The starting design was a 92-residue, four-helix minibinder directed against bS18, a protein of the bacterial small ribosomal subunit. It had no reliably predicted position on the target, so none of its residues could be assigned a contact. All structures and binding outcomes described here were computed, and none was measured experimentally.

Target sequence: MTTSTTPPSTSAAPQKSRNQARRRLQDYFLQNKGVEIDFKNTELMRRFISPEGKILPGRRTGLSSKNQRKVTKAVKRARAIGLLPFTNHDA

Starting binder sequence: SSAAADALIEKYGREIGVSASALRAFRALLLRHHIENFGLSEERAEEMFRLQLEMIRDAGPGPAAAREFFRQNVEILREYQPDFVAGFDIDQ

A model of the two together, with the target as the first chain:
Amino acid sequence: MTTSTTPPSTSAAPQKSRNQARRRLQDYFLQNKGVEIDFKNTELMRRFISPEGKILPGRRTGLSSKNQRKVTKAVKRARAIGLLPFTNHDA
Amino acid sequence: SSAAADALIEKYGREIGVSASALRAFRALLLRHHIENFGLSEERAEEMFRLQLEMIRDAGPGPAAAREFFRQNVEILREYQPDFVAGFDIDQ
């Protein structure tokens, strides 16, 4: 497990720490200031669900842990009120 | 599919305490939303309607809670589709 912890780059940082930094760079809400996580904004929430309506995991979304939790809550609220689809497997 | 939808409407109308006309309007709002905004097939949109009715039925400890949750569902969908919902009334 330790032999490949260093990517081809010269960095010796733990892979989890680097992935967190990459999420900040990819985090939609850090890159788009002024956009709020709102369950009624279905076009925004669509960015974080699969075509089948499944909530994408954080590695796919690139969101920070805080923003991933907020998006997850917003998507679940939108599903509960009928704004977003969910898969038959989620029911 | 139309017959299956009618059966669901009759079943859940009794369980939730909501008129068939209100459920037909809700179905129309929900199907249009999912098909037009998410590109779901008609079959998938009908499945979403069935699942949403189950969620509404199970929203609280009894029919009054389910009816209030249904009302909230309708209100939000109507705000998203203001051109569609003339004459909708769930208290019938």

Substitutions always refer to the binder. Each variant was made from, and compared with, the best design up to that point, called the working design.

## Round 1: H33S

With H33S in helix 2, the binder's hold on the target was predicted to loosen. Serine replaced an imidazole ring with a small hydroxyl side chain, but neither version settled into a dependable pose, so no contact explained the decline. His33 was retained.

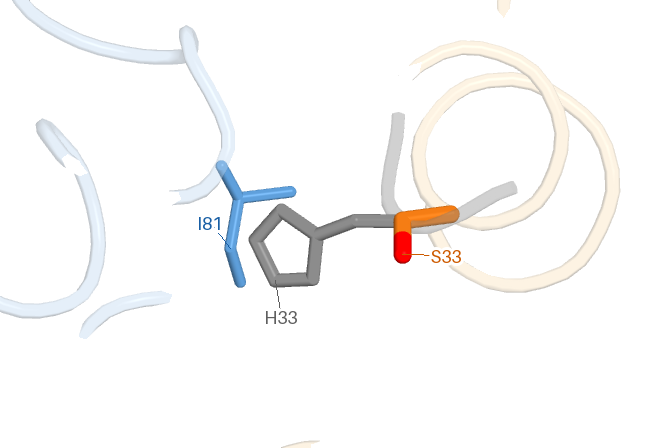
H33S near target Ile81, with the old side chain in gray, the new one in orange and target residues in blue, as in all close-ups. Dashes in these pictures mark polar contacts in a single prediction; the description keeps to bonds found in a majority of the models.

## Round 2: M48Y

M48Y, in helix 3, was predicted to make little difference. Exchanging flexible methionine for an aromatic ring left the binder's placement unresolved, and the substitution was not kept.

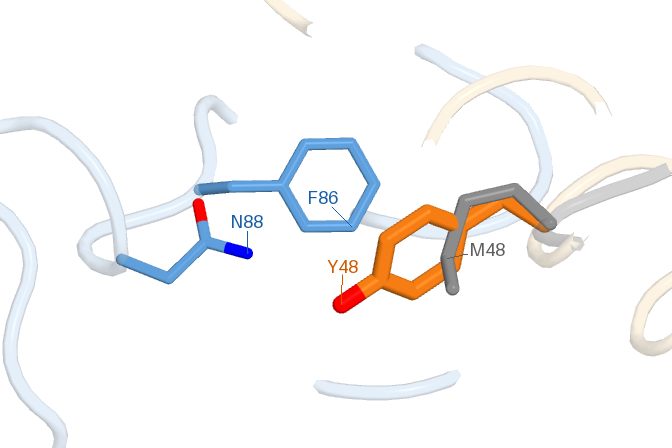
M48Y with target Phe86 and Asn88.

## Round 3: L77E

The L77E variant lost predicted binding strength against the working design. It put a negative charge at a hydrophobic position in helix 4, but without a reliable pose for either design, the cause remained unclear. Leu77 stayed.

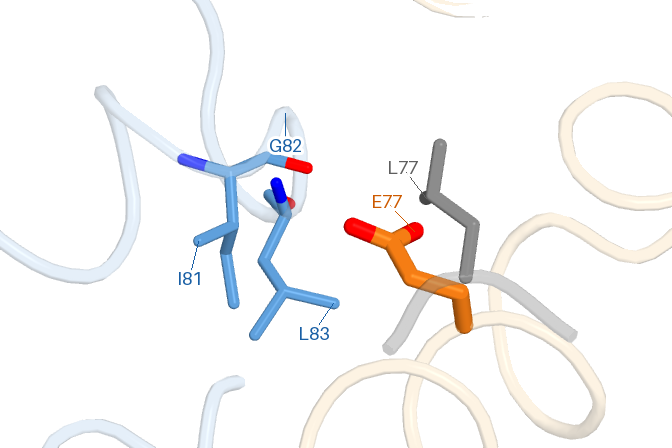
L77E with target Ile81, Gly82 and Leu83.

## Round 4: N73A

N73A, also in helix 4, raised predicted affinity by a large margin. The binder now adopted a defined pose, with Ala73 packed against target Ile81. A small, nonpolar side chain with a strong helical preference probably suited this hydrophobic neighbor better than the polar amide of asparagine. The variant became the working design.

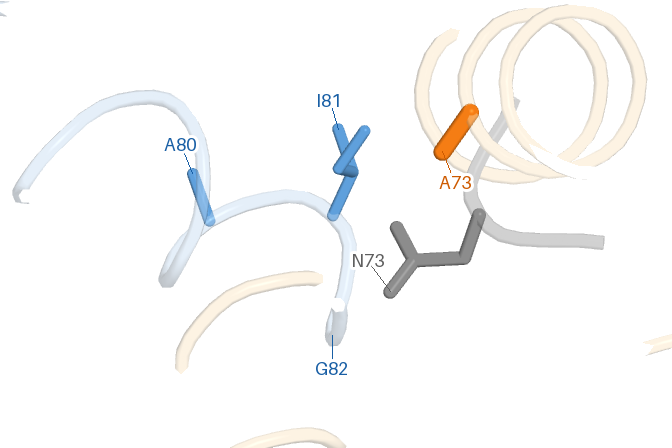
N73A with target Ala80, Ile81 and Gly82.

## Round 5: L51V, A73R and F84K

With L51V, A73R and F84K together, the modelled hold on the target weakened. Val51 in helix 3 still packed on target Phe86, while Arg73 kept the Ile81 contact and added a hydrogen bond to the target's Ala80 backbone. In a binder loop, however, Lys84 lost the packing that phenylalanine had made on target Gly82.

Binder Gln52 also traded its hydrogen bond to Gly82 for simple packing, and binder Phe69 and Ile76 lost contact with target Ala80 and Lys40, respectively. These losses may have outweighed the new bond. All three substitutions were discarded.

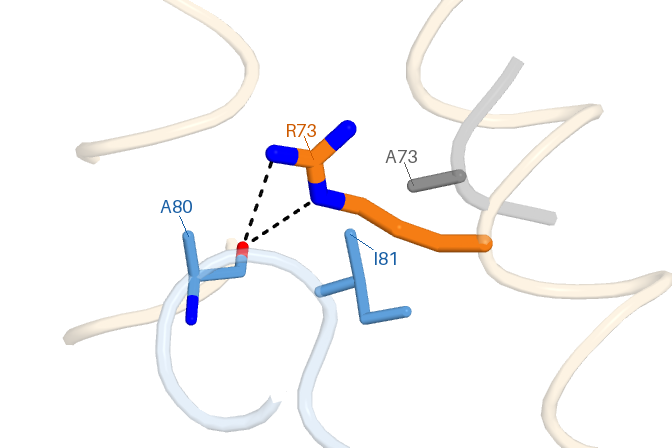
A73R with target Ala80 and Ile81.

## Round 6: R44I, M48E and Q52R

The combination of R44I, M48E and Q52R in helix 3 was a predicted improvement. Ile44 gave up arginine's hydrogen bond to the target's Phe86 backbone and packed on target Thr87 and Ala91. Glu48 preserved methionine's packing on target Pro85 and Phe86, while adding hydrogen bonds to the backbone of Phe86 and Thr87 and to the Thr87 side chain. Arg52 still packed on Phe86, but bonded to the backbone of target Arg79 and Leu84, where glutamine had bonded to Ala80 and Gly82.

A hydrogen bond from the binder's Asn37 backbone to target Arg46 disappeared. Exposed loop backbone offers partners for both carboxylate and guanidinium groups, which plausibly explained the net gain, although no substitution was isolated. All three were carried forward.

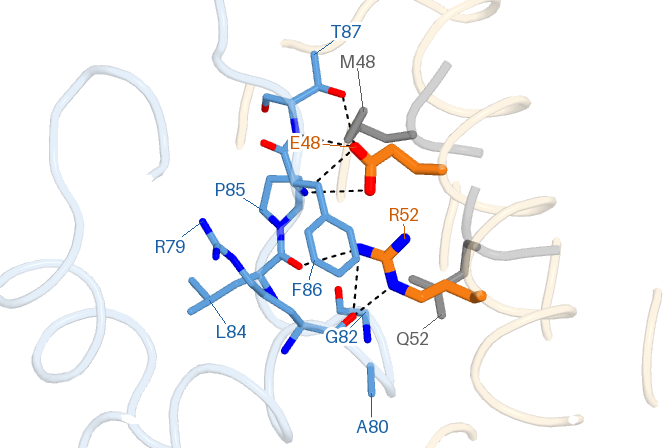
Q52R and M48E with target Arg79, Leu84, Pro85, Phe86 and Thr87.

## Round 7: N37Q, L51A and R52D

The variant carrying N37Q, L51A and R52D fell far below the working design in predicted strength and had no dependable pose. Binder Asn37 had made no steady contact, and Leu51 had only grazed target Phe86. The likeliest cause was therefore the loss of Arg52, since short, acidic aspartate cannot donate its hydrogen bonds to backbone carbonyls. The set was dropped.

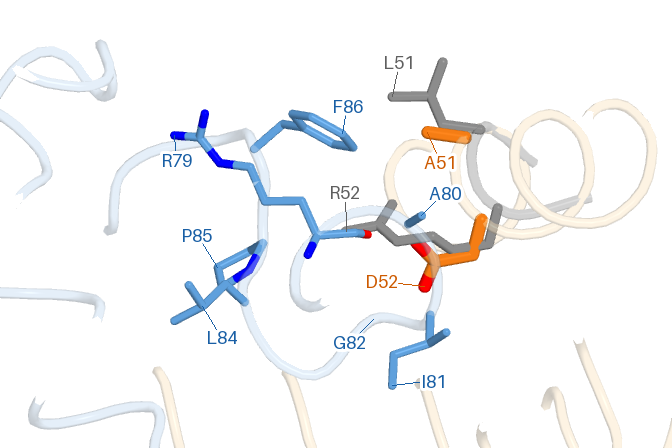
R52D and L51A with target Arg79, Leu84 and Phe86.

## Round 8: I44R

I44R, which restored the original residue, left predicted affinity about unchanged. Isoleucine's packing on target Thr87 and Ala91 gave way to glancing contacts with Thr87, His89, Asp90 and Ala91, and binder Leu40 gained packing on target Asn88. This suggested that the benefit in round 6 had come mainly from Glu48, Arg52 or both. Ile44 remained.

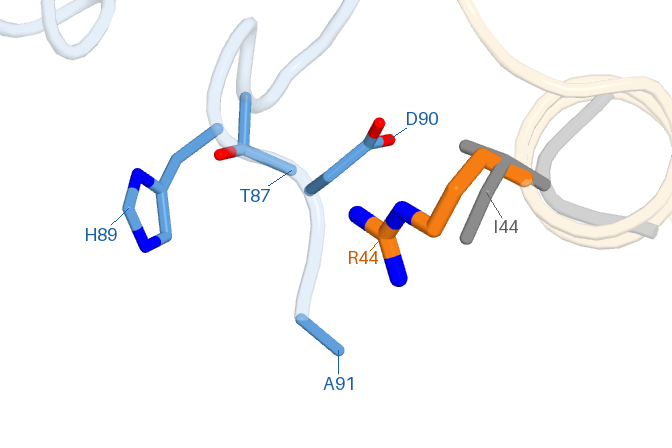
I44R with target Thr87, His89, Asp90 and Ala91.

## Round 9: L30I, F38H and I44T

With L30I, F38H and I44T present, the predicted hold loosened sharply and the pose became uncertain. In helix 2, Leu30 had packed on target Gly82, and Phe38 on target Arg46, Leu84 and Pro85. Histidine is smaller and more polar than phenylalanine and may have covered that patch poorly, though the two new β-branched residues could also have strained their helices. None was kept.

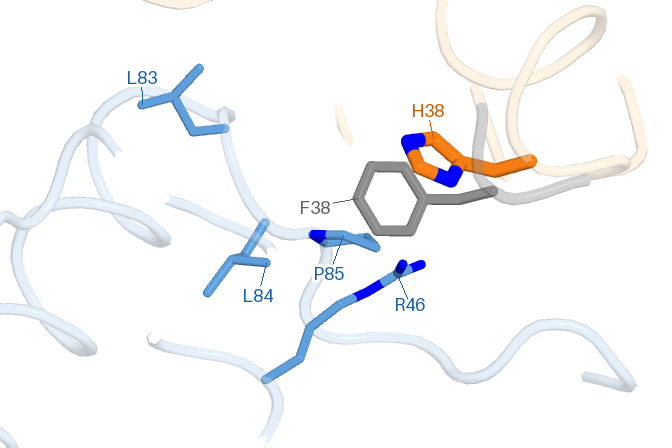
F38H with target Arg46, Leu84 and Pro85.

## Round 10: Y80H

Y80H, in helix 4, was computed to be an improvement. Like tyrosine, His80 hydrogen-bonded to the backbone of target Lys40 and packed on Lys40 and Leu83, but it no longer touched target Thr42. A shorter ring may have fitted more comfortably, although no added contact accounted for the gain. The substitution entered the working design.

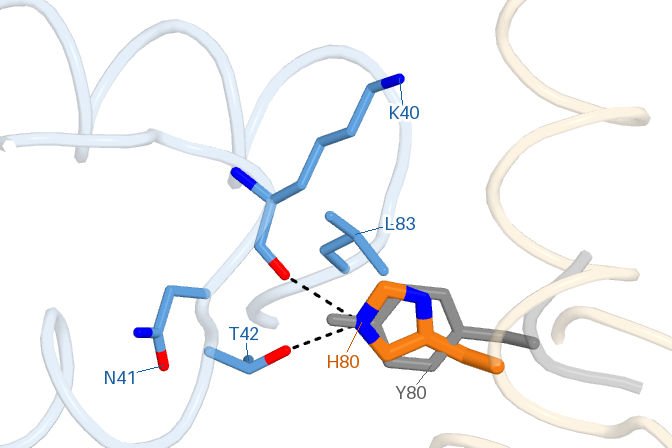
Y80H with target Lys40, Thr42 and Leu83.

## Round 11: F38E, L40P and L77Y

The variant combining F38E, L40P and L77Y lost much of its predicted strength, along with its defined pose. Glutamate removed the ring that had lain against target Leu84 and Pro85, and proline constrained the binder loop where Leu40 had packed on Pro85. Tyrosine added bulk where Leu77 had only brushed target Ile81, Gly82 and Leu83. Any of these could have contributed, and all were discarded.

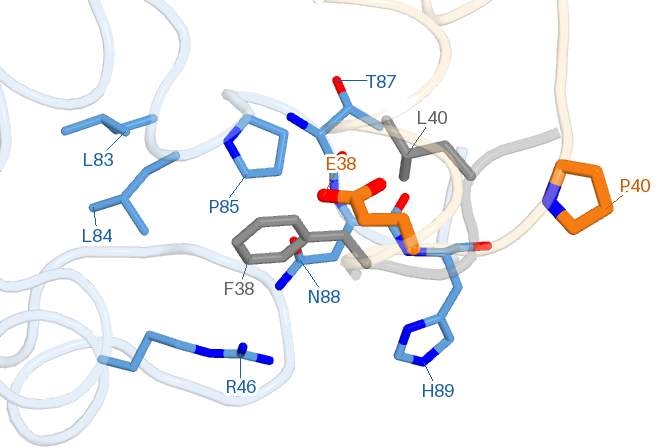
F38E and L40P with target Arg46, Leu84, Pro85 and Thr87.

## Round 12: L51K

L51K had essentially no effect on predicted affinity. Leucine and lysine both made only marginal contact with target Phe86, consistent with a peripheral position that could tolerate a charge. The working design kept Leu51.

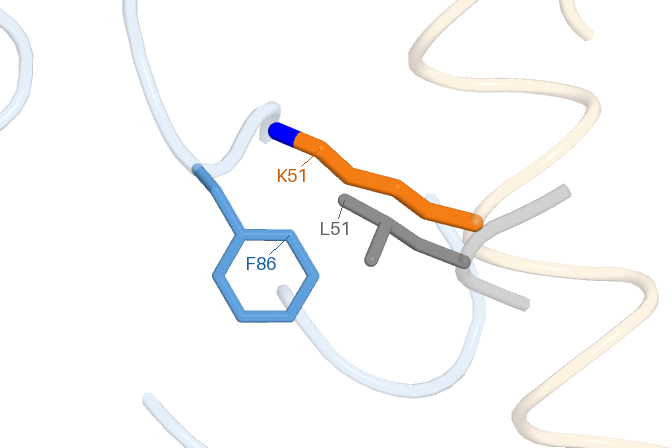
L51K with target Phe86.

## Round 13: L40I

With L40I alone, the binder's hold was predicted to loosen greatly. Leu40 had packed on target Pro85, whereas isoleucine only skimmed Pro85, Thr87, Asn88 and His89. Because the two residues are isomers, shape appeared to be decisive: branching next to the backbone may have prevented the binder loop from seating properly. Leu40 was retained.

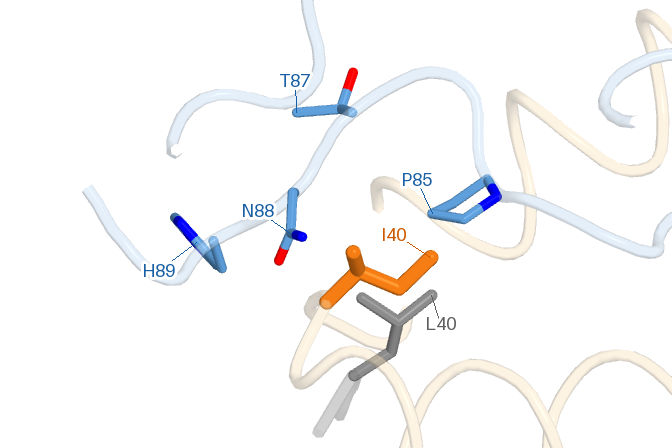
L40I with target Pro85, Thr87, Asn88 and His89.

## Round 14: E48D

E48D was a predicted setback. Aspartate kept the packing on target Pro85 and the hydrogen bond to the Phe86 backbone, but lost glutamate's packing on Phe86 and its bond to the Thr87 backbone. With the charge unchanged, the result pointed to reach, as the side chain was one methylene shorter. Glu48 stayed.

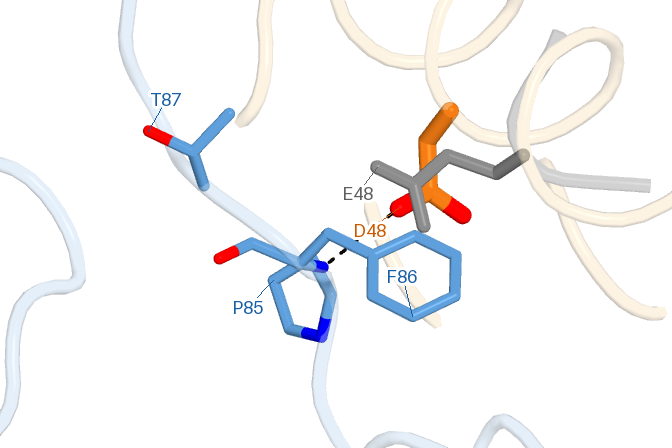
E48D with target Pro85, Phe86 and Thr87.

## Round 15: L30A, F69I, L77I and E79N

The variant with L30A, F69I, L77I and E79N was far weaker in the prediction and could not be placed reliably. Binder Leu77 and Glu79 had made only light contacts, whereas Leu30 had packed on target Gly82 and Phe69 on target Ala80 and Ile81. Shrinking those two side chains plausibly removed important hydrophobic cover, though their effects were not separated. The working design was unchanged.

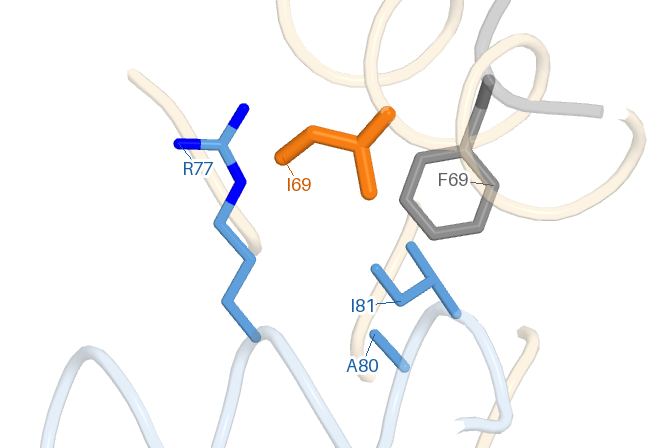
F69I with target Arg77, Ala80 and Ile81.

## Round 16: H34Y, F38I and R52Y

Together, H34Y, F38I and R52Y lowered predicted affinity. Tyr34 in helix 2 kept histidine's packing on target Pro85 but lost its hydrogen bond to the Gly82 backbone. Ile38 lost contact with target Leu84, although its backbone bonded to target Arg46. Tyr52 replaced arginine's bonds to the target's Arg79 and Leu84 backbone with a bond to Ala80, and extended its packing to Ala80 and Ile81.

Binder Glu48, Leu77 and His80 gained packing, while Phe69 and Ile76 lost some. The new contacts apparently failed to compensate for those given up, and the variant was set aside.

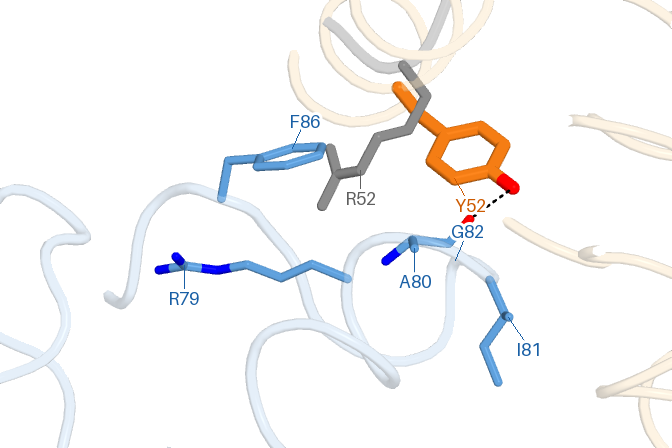
R52Y with target Arg79, Ala80, Ile81, Gly82 and Phe86.

## Round 17: M55V, A73E, I76R and L77M

With M55V, A73E, I76R and L77M, the predicted hold weakened severely and no clear pose remained. Valine shortened a helix 3 side chain that had reached target Ala80 and Phe86. Charges replaced both Ala73, beside target Ile81, and Ile76, which had packed on target Phe39, Lys40, Ile81 and Leu83. Placing charges against this largely nonpolar surface was probably costly, but no single substitution could be blamed. None was adopted.

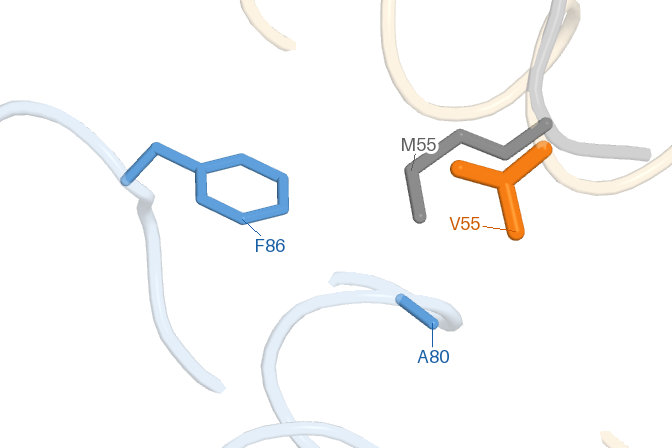
M55V with target Ala80 and Phe86.

## Round 18: S2D, A22L, N37K and H80F

The set S2D, A22L, N37K and H80F was a predicted improvement. Binder positions 2 and 22, in helices 1 and 2, made no steady target contact before or after. Lys37 formed a salt bridge with target Glu43, where asparagine had only grazed target Arg46. Phe80 lost histidine's hydrogen bond but kept the packing on target Lys40 and Leu83.

Elsewhere, binder Glu79 formed a salt bridge with target Lys40, Arg52 gained a bond to the target's Ala80 backbone, and Leu40 packed on target His89, while Met55 lost contact with target Phe86. The new charge pairs were a plausible, though unisolated, source of the gain. All four substitutions were kept.

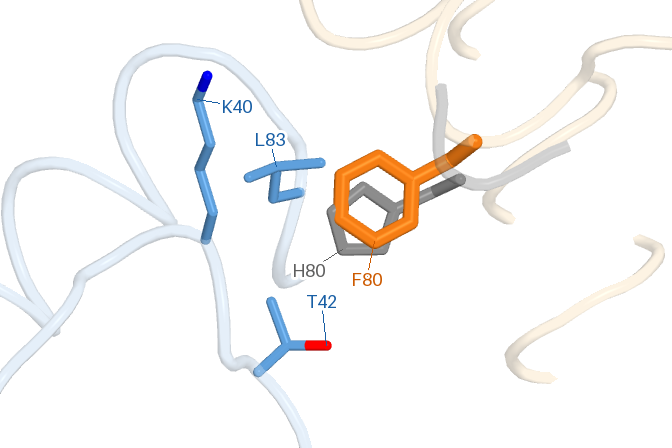
H80F with target Lys40, Thr42 and Leu83.

## The final design and the target's preferences

The round 18 variant was the best design overall, with a confidently modelled interface and far stronger predicted binding than the start. It carried S2D, A22L, N37K, R44I, M48E, Q52R, N73A and Y80F.

Final binder sequence: SDAAADALIEKYGREIGVSASLLRAFRALLLRHHIEKFGLSEEIAEEEFRLRLEMIRDAGPGPAAAREFFRQAVEILREFQPDFVAGFDIDQ

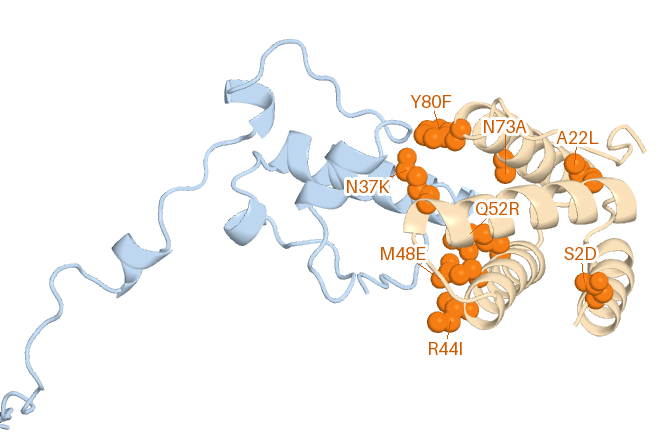
The final complex, with the target in pale blue, the binder in pale orange and side chains that differ from the start as orange spheres.

The predictions favored nonpolar cover over the target stretch from Ala80 to Phe86. Small Ala73 lay against target Ile81, supported by the larger binder residues Leu30, Phe38, Met55, Phe69 and Ile76. Binder position 40 preferred leucine to isoleucine, and position 80 accommodated histidine or phenylalanine beside target Lys40 and Leu83.

They also favored polar side chains able to reach the target's exposed backbone: binder Glu48 to Phe86 and Thr87, Arg52 to Arg79, Ala80 and Leu84, His33 to Leu83, and His34 to Gly82. Binder Lys37 and Glu79 supplied complementary charges for target Glu43 and Lys40, while positions 44 and 51 each tolerated a basic residue.

The clearest single changes to avoid were isoleucine at binder position 40 and the shorter aspartate at 48, along with serine at 33 and glutamate at 77 in the starting design. Combinations that removed Arg52, replaced Phe38, or shrank or charged the central hydrophobic residues were also predicted to bind less well.